Nanobody mutations against a phage gp6-like head-tail connector protein

The site on this phage gp6-like head-tail connector protein from Eubacteriales is mostly helical, with leucine, valine and alanine side chains lying close to polar and charged ones. A binder has to cover that nonpolar surface without stranding the polar groups beside it away from water.

Target sequence: MPIPEEYQDLVRSYCQEPEPDEADLLALNQAWDSSAAYLEGAGVSRPPVENVARTALWLGVMLPMVLDGYDQRGAQFEQGKLQDNPVFRRKLVQLKLTEPLPEEAGP

Starting nanobody: QVQLQESGGGLVQAGGSLRLSCAASGRTSGIQFLGWFRQAPGKEREFVTAIFVKLGSSNYADSVKGRFTISRDNAKNTAYLQMNSLKPEDTAVYYCAGSTTFEFKGPEDYDYWGQGTQVTVSS

The two are predicted to dock like this:
């Protein structure tokens, strides 16, 4: 999945790539997709943007993961280095423990 | 390297409206949240509202929800606080603030502050 339109400027700014060429944009989209998939697999859903507090917390985990994946493009990324960061771990644990209950049956 | 300047304060009767502006200048690209705080005499600064700059979504203190609206003009690096249905308890100095992190609710979360603008709501 590519970076959602609402997050494109934020991701580009955070990754210090305000005007990415096509290859850089592809790499940003891949880093986003991999990071989002990791969080979903860990039981952390992307919050609606209207939930500002949870979105801010989620981005505090998501954006470092995207940057890390983007900075390592074309190289073997060593798994677990960001996972060993204690600030990152605390935020991720908070997200998991506070994941909202499902509000509606899906489609 | 960021300067914030509030404007639009003044005296208004209860039930009235005011619109505050916060102009940001300097190196604003790192600001994640623009917020408004207020401080009444003898009280601590309290959170009023904040807008997530890149996303446009907003958070409000319960005491102002439904009466105040924060908005932003991206082209002018200016945030606005529309204050409707004003009450005497809204009387305070209003401060614009900018956070460079994803923390936004406390005064300690903000790196840049304006000088403040007085809002006085008379009965």
């Amino acid at each position: 999945m590519p970076i959602p339109e609402e997050y494109q400027d934020l991701v580009r700014s955070y990754c210090q790539e305000p005007e990415p060429d096509e290859a850089d944009l592809l790499a940003l989209n891949q880093a986003w997709d991999s990071s989002a998939a990791y969080l979903e697999g860990a039981g952390v859903s992307r919050p609606p943007v209207e939930n500002v507090a949870r979105t801010a917390l989620w981005l505090g985990v998501m954006l470092p993961m995207v940057l890390d994946g983007y900075d390592q493009r074309g190289a073997q990324f060593e798994q677990g280095k960001l996972q060993d960061n204690p600030v990152f771990r605390r935020k991720l644990v908070q997200l998991k423990l506070t994941e909202p209950l499902p509000e509606e049956a899906g489609p | 390297q960021v300067q914030l300047q509030e404007s639009g304060g003044g005296l208004v009767q209860a039930g009235g409206s005011l619109r505050l502006s916060c102009a940001a200048s300097g190196r604003t690209s790192g600001i994640q949240f623009l917020g408004w705080f207020r401080q009444a005499p003898g009280k601590e600064r309290e959170f009023v509202t904040a807008i997530f700059v890149k996303l446009g979504s907003s958070n409000y203190a319960d005491s102002v929800k439904g009466r105040f609206t924060i908005s932003r003009d991206n082209a002018k690096n200016t945030a606005y606080l529309q204050m409707n249905s004003l009450k005497p308890e809204d009387t305070a100095v209003y401060y614009c603030a900018g956070s460079t992190t994803f923390e936004f609710k406390g005064p300690e979360d903000y790196d840049y502050w304006g000088q403040g603008t007085q809002v006085t709501v008379s009965s």

Residues are numbered sequentially along each chain, without an antibody numbering scheme. All structures and outcomes here were computed, and nothing was measured. Each mutant was made from the best design up to that point, the incumbent, and compared with it. Mutations always refer to the binder.

L34V shortened a CDR1 leucine that made no consistent contact with the target. Predicted binding was essentially unchanged, and the incumbent stayed. Val34 also sat outside the interface, which probably explains why the lost carbon mattered so little.

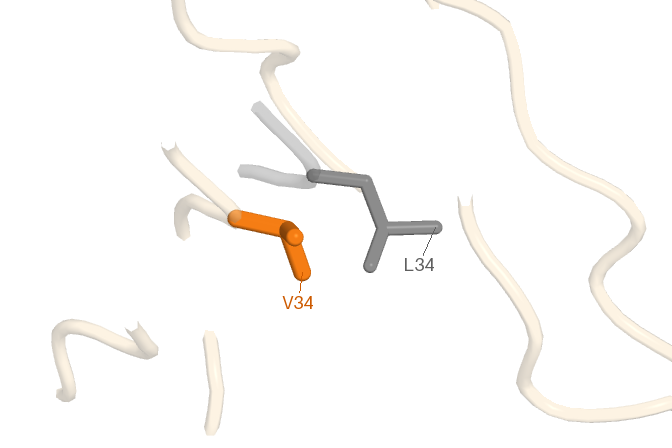
L34V is shown with no target residue near enough to draw; close-ups color the old side chain gray, the new one orange and target residues blue. Each close-up shows one of several predicted models, with close polar atoms joined by dashes; the text counts only contacts that most of the models share.

F102Y added a hydroxyl to a CDR3 ring that rested against the target's Leu10, Ala56 and Leu63. The modelled interaction got weaker, and Phe102 was kept. The mutant could not be placed reliably on the target. A hydroxyl among those nonpolar side chains would plausibly lose its water without finding a partner, and it would also need extra room.

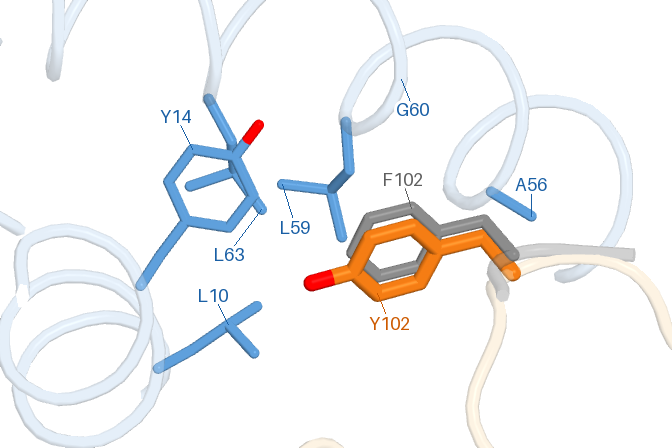
F102Y is shown with target Leu10, Tyr14, Ala56, Leu59, Gly60 and Leu63.

S57T altered a CDR2 serine that hydrogen-bonded to the backbone of target Val49. This mutant was predicted to bind more tightly and became the incumbent. Thr57 lay against Val49, and the hydrogen bond was no longer seen. Threonine's extra methyl group may suit this nonpolar loop residue better than a polar contact alone.

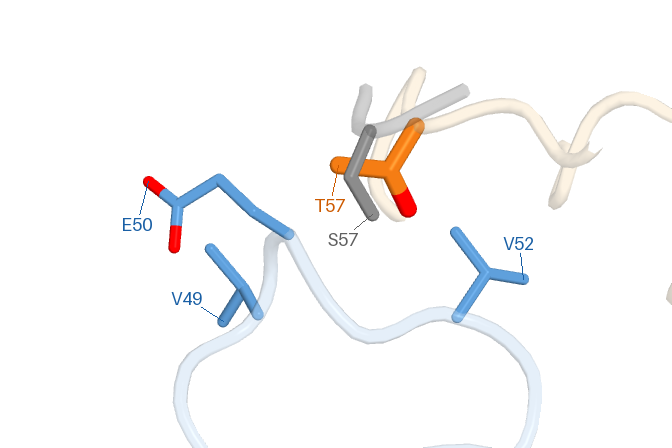
S57T is shown with target Val49, Glu50 and Val52.

F102Y+F104I changed both CDR3 phenylalanines, the first touching target Leu10, Ala56 and Leu63, the second Val52, Ala53 and Ala56. Predicted affinity decreased sharply, and the pair was dropped. No dependable binding geometry emerged. Because the loss exceeded that of F102Y alone, albeit on a slightly different background, removing the flat ring at 104 probably added to the damage.

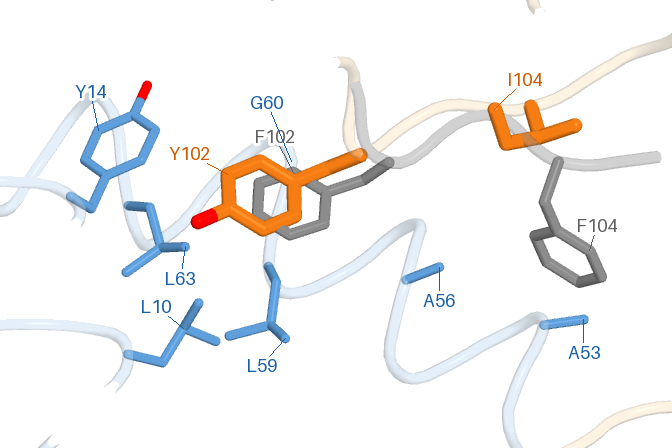
F102Y+F104I, overlaid on the earlier design's pose, is shown with target Leu10, Tyr14, Ala53, Ala56, Leu59, Gly60 and Leu63.

S29D+Q32Y acted on CDR1, where Ser29 had no lasting target contact and Gln32 only grazed target Leu10. By the model, the mutant was more likely to bind, and both mutations were carried forward. Tyr32 settled against Leu10, as did the binder's Phe52, while Asp29 just reached target Ser13. Fuller burial of Leu10 by aromatic rings is a reasonable explanation, though neither mutation was tested alone.

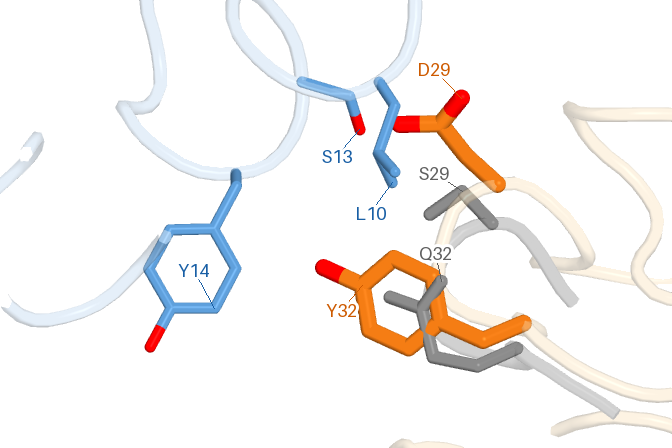
S29D+Q32Y is shown with target Leu10, Ser13 and Tyr14.

K54Y+N59T replaced two CDR2 residues. Lys54 formed a salt bridge with target Asp9 and leaned on Leu10, while Asn59 met target Val52. Predicted binding was stronger, making this the new incumbent. Tyr54 gave up the salt bridge but spread across Asp9, Leu10 and Ser13, with a hydrogen bond to Ser13. Thr59 kept the Val52 contact. Elsewhere, binder Leu55 gained target Glu6 and binder Phe52 lost Leu10. Tyrosine's combination of ring and hydroxyl appears to suit this partly polar helix face, although Thr59 may have shared in the gain.

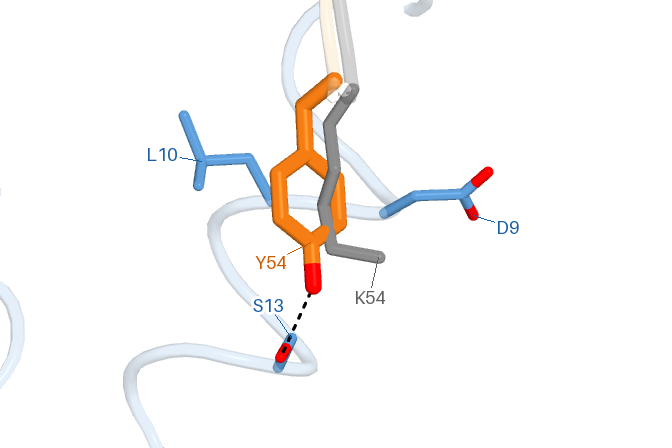
K54Y is shown with target Asp9, Leu10 and Ser13.

Y32Q+L55D restored glutamine in place of the ring on target Leu10 and put an acid in place of the CDR2 leucine touching target Glu6, Tyr7 and Val49. The mutant was predicted to bind far more weakly and was set aside. Its position on the target was uncertain. Earlier designs had docked with Gln32, so suspicion falls on Asp55, which would remove nonpolar cover and bring a negative charge near Glu6. The two effects were not separated.

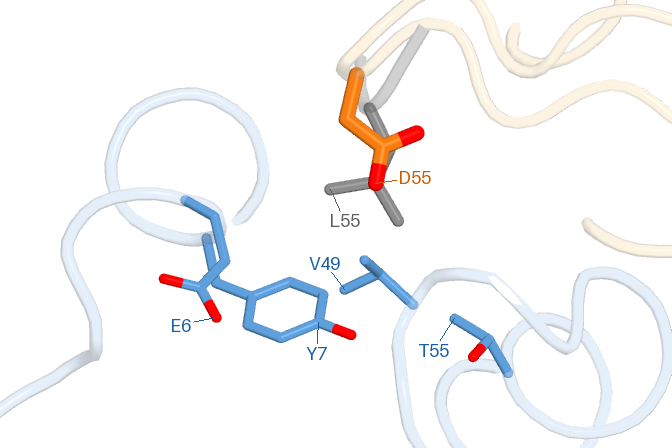
L55D, overlaid on the earlier design's pose, is shown with target Glu6, Tyr7, Val49 and Thr55.

Y32F+F102G removed the hydroxyl from the ring on target Leu10 and the whole side chain from Phe102, which in the incumbent touched target Leu10, Tyr14, Ala56, Leu59, Gly60 and Leu63. The modelled interaction got much weaker, so neither mutation was retained. The model found no convincing arrangement for the complex. Glycine would leave a cavity between the target's helices and loosen CDR3, a likelier cause than the modest change at 32.

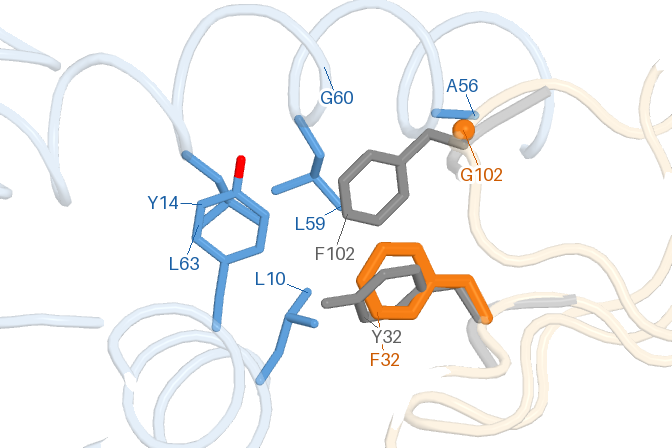
Y32F+F102G, overlaid on the earlier design's pose, is shown with target Leu10, Tyr14, Ala56, Leu59, Gly60 and Leu63.

G106E added an acidic side chain at a CDR3 position with no regular target contact. Predicted affinity held about level, and the incumbent remained. Glu106 found no partner on the target, presumably staying in solvent. Binder Phe52 regained its contact with target Leu10, without evident benefit.

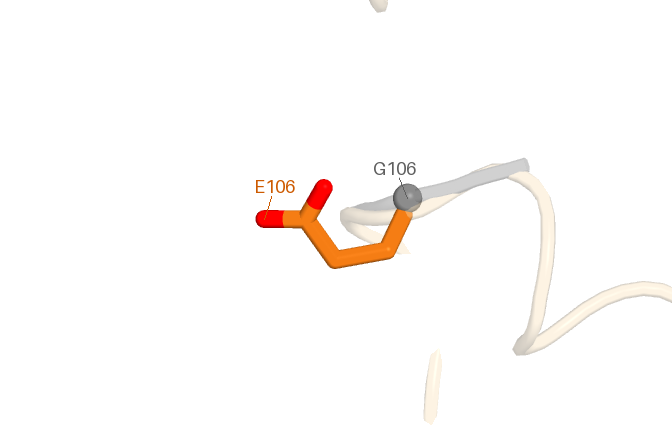
G106E is shown with no target residue near enough to draw.

F33R+Y54R put arginines in place of CDR1 Phe33, which covered target Val52 and Ala56, and Tyr54, which lay along target Asp9, Leu10 and Ser13. The model made this mutant much less likely to bind, and it went no further. It had no well-defined docked position. Arg54 might in principle pair with Asp9, as lysine had, but Arg33 would bring a charge onto nonpolar surface. That mismatch and the loss of both rings could each have contributed.

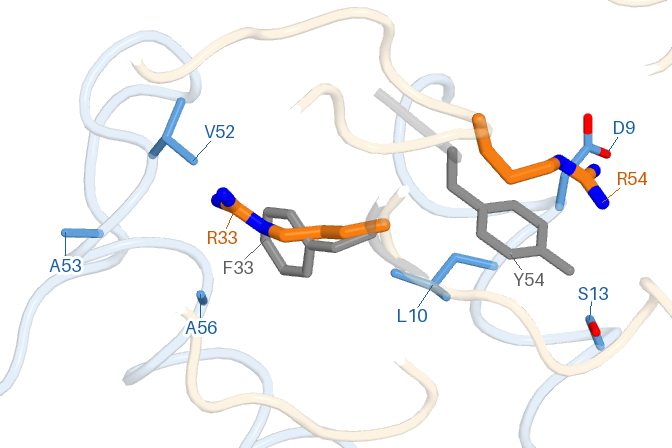
F33R+Y54R, overlaid on the earlier design's pose, is shown with target Asp9, Leu10, Ser13, Val52, Ala53 and Ala56.

L55N+F104Y made two hydrophobic residues more polar: Leu55, against target Glu6, Tyr7 and Val49, and Phe104, against target Val52, Ala53 and Ala56. Predicted binding was far weaker, and the incumbent stood. Tyr104 preserved the phenylalanine's contacts and added a hydrogen bond to the Ala53 backbone. Asn55, however, only brushed Tyr7 and Val49, and binder Tyr54 no longer lay closely against target Ser13. The contacts point to a loosened CDR2 as the problem, though a cost from Tyr104 cannot be excluded.

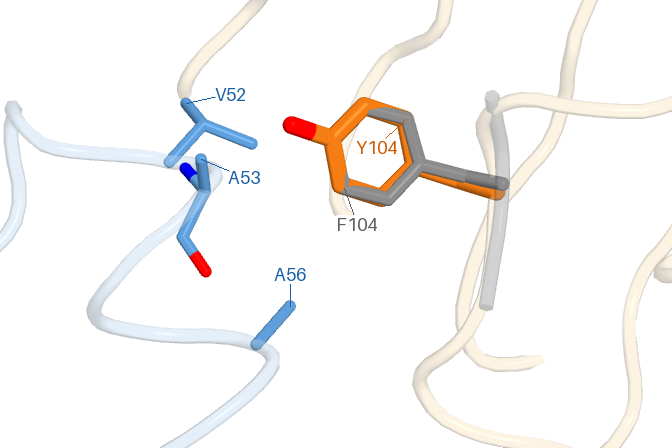
F104Y is shown with target Val52, Ala53 and Ala56.

Y54I exchanged the tyrosine spanning target Asp9, Leu10 and Ser13 for a branched aliphatic residue. Predicted affinity decreased steeply, and Tyr54 was kept. Ile54 touched only Leu10, losing Asp9 and the hydrogen bond to Ser13, and a new contact between binder Phe52 and target Thr55 did not compensate. As a single mutation, this isolated the importance of position 54. Hydrophobicity alone seems insufficient there, and reach and a polar tip probably both count.

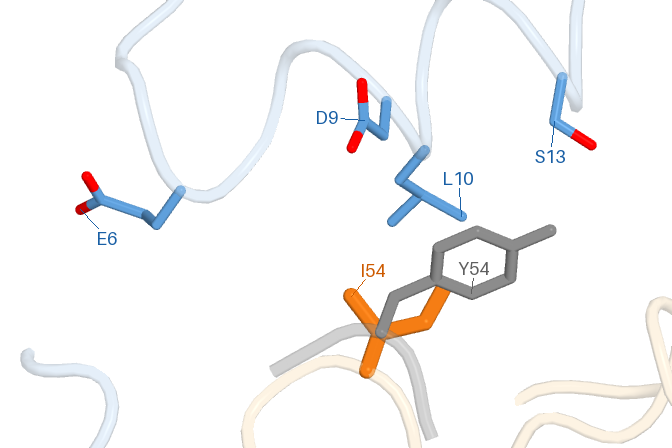
Y54I is shown with target Glu6, Asp9, Leu10 and Ser13.

K105R swapped one positive side chain for another at a CDR3 position that skimmed target Ala53. The mutant was about as likely to bind, by the model, and was not adopted. Arg105 made the same glancing contact, and alanine's side chain offers nothing for a guanidinium group to pair with.

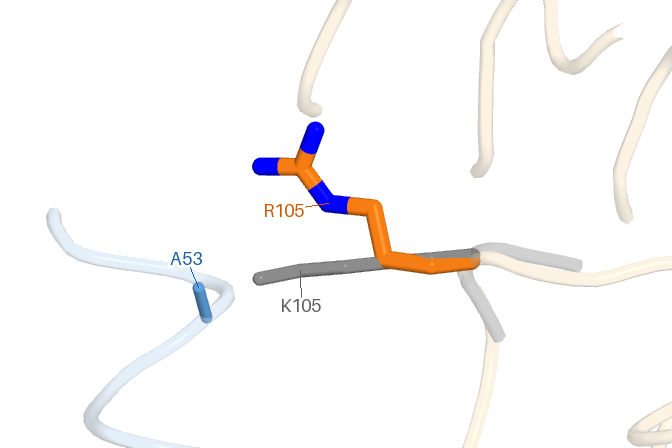
K105R is shown with target Ala53.

D29K+K105N reversed the charge of Asp29, in light contact with target Ser13, and neutralized Lys105, in light contact with target Ala53. The modelled interaction was much the same, leaving the incumbent in place. Lys29 still grazed Ser13, Asn105 lost touch with the target, and binder Phe52 again met target Leu10. Both positions appear peripheral, which also suggests that Tyr32 supplied more of the earlier CDR1 gain than Asp29 did.

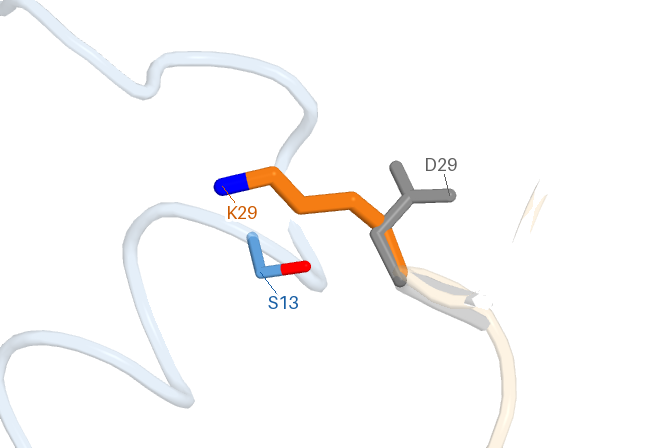
D29K is shown with target Ser13.

T57G+E103V removed the threonine side chain resting on target Val49 and the CDR3 glutamate that formed a salt bridge with target Lys91. The mutant was predicted to bind more weakly and was discarded. Gly57 made only faint contact with target Val52, Val103 had no persistent partner, and binder Leu55 also let go of Val49. Uncovering Val49 and breaking the salt bridge are both plausible costs, and their shares are unknown.

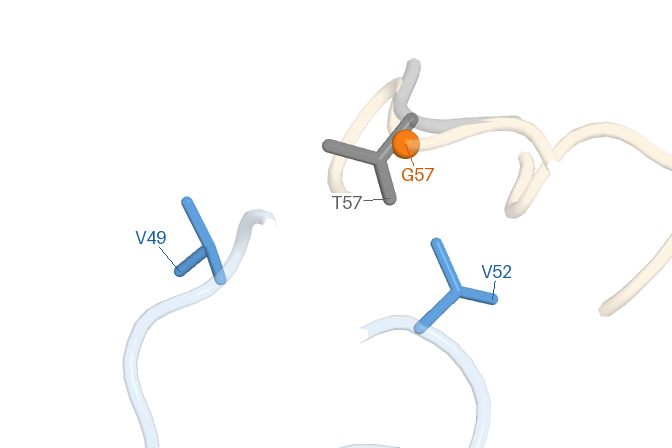
T57G is shown with target Val49 and Val52.

Y32L+Y54L replaced the two tyrosines on target Leu10, of which Tyr54 also engaged target Asp9 and Ser13. Predicted binding was much weaker, so both tyrosines stayed. Leu32 fell out of contact, while Leu54 touched target Tyr7 and Leu10 but neither Asp9 nor Ser13. As with isoleucine, a shorter, wholly nonpolar side chain at 54 apparently could not serve the polar part of the helix, and the gap at 32 may have compounded the loss.

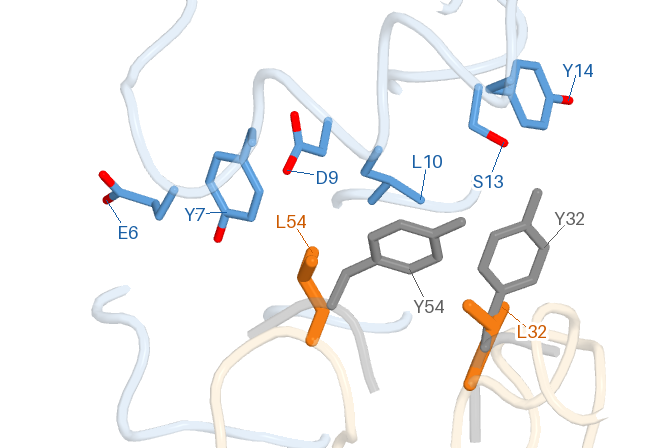
Y32L+Y54L is shown with target Glu6, Tyr7, Asp9, Leu10, Ser13 and Tyr14.

L55W+F102M enlarged the leucine beside target Glu6, Tyr7 and Val49 and put a flexible chain in place of the ring among target Leu10, Tyr14, Ala56, Leu59, Gly60 and Leu63. The modelled interaction got far weaker, and the mutant was rejected. No trustworthy placement was obtained, so contacts cannot explain the result. Both replacements are hydrophobic, which hints at shape: tryptophan may crowd its site, methionine may fill its own poorly, or both.

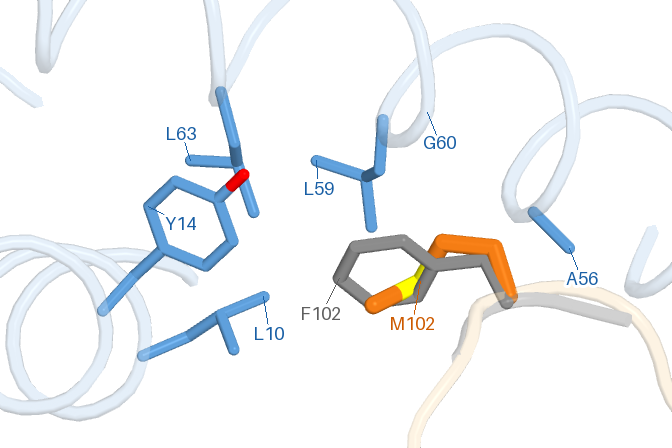
F102M, overlaid on the earlier design's pose, is shown with target Leu10, Tyr14, Ala56, Leu59, Gly60 and Leu63.

The best design overall carried S29D+Q32Y+K54Y+S57T+N59T. It was predicted to bind far more tightly than the starting nanobody, with moderate confidence in the modelled interface.

Final sequence: QVQLQESGGGLVQAGGSLRLSCAASGRTDGIYFLGWFRQAPGKEREFVTAIFVYLGTSTYADSVKGRFTISRDNAKNTAYLQMNSLKPEDTAVYYCAGSTTFEFKGPEDYDYWGQGTQVTVSS

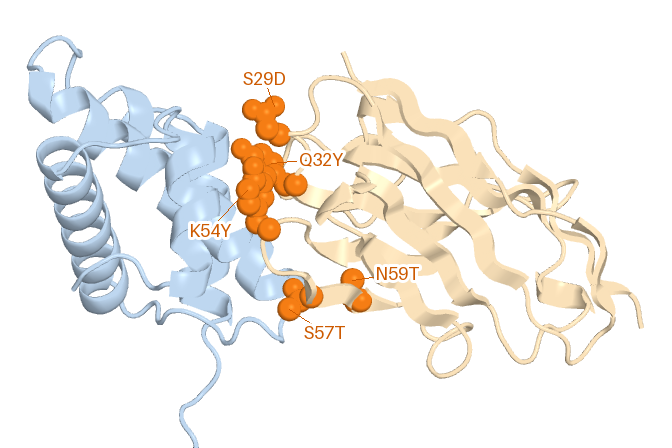
The final complex is shown with the target pale blue, the binder pale orange and side chains that differ from the start as orange spheres.

The predictions favor an aromatic cover over the target's nonpolar helical surface. Binder Phe102 sits at its center, between target Leu10 and the stretch from Ala56 to Leu63, and even an added hydroxyl was unfavorable there. Binder Phe33 and Phe104 cover target Val52 and Ala56, binder Tyr32 lies on target Leu10, and binder Phe52 meets target Leu59. Support for the rings at 32, 33 and 104 comes only from paired mutations, and Phe52 was never varied.

Around that center, the predictions favor tyrosine at binder position 54, long enough to cover target Leu10 and polar enough to bond to Ser13. They also favor leucine at 55 against target Tyr7 and Val49, and threonine at 57 against Val49. Binder Thr59 on target Val52 and the salt bridge from binder Glu103 to target Lys91 are worth keeping, though neither was isolated. Binder positions 29, 34, 105 and 106 tolerated the changes tried. The changes to avoid, by the model, are aliphatic replacements for Tyr54 and departures from Phe102, and, less certainly, a charge at 33 or a polar or bulky residue at 55.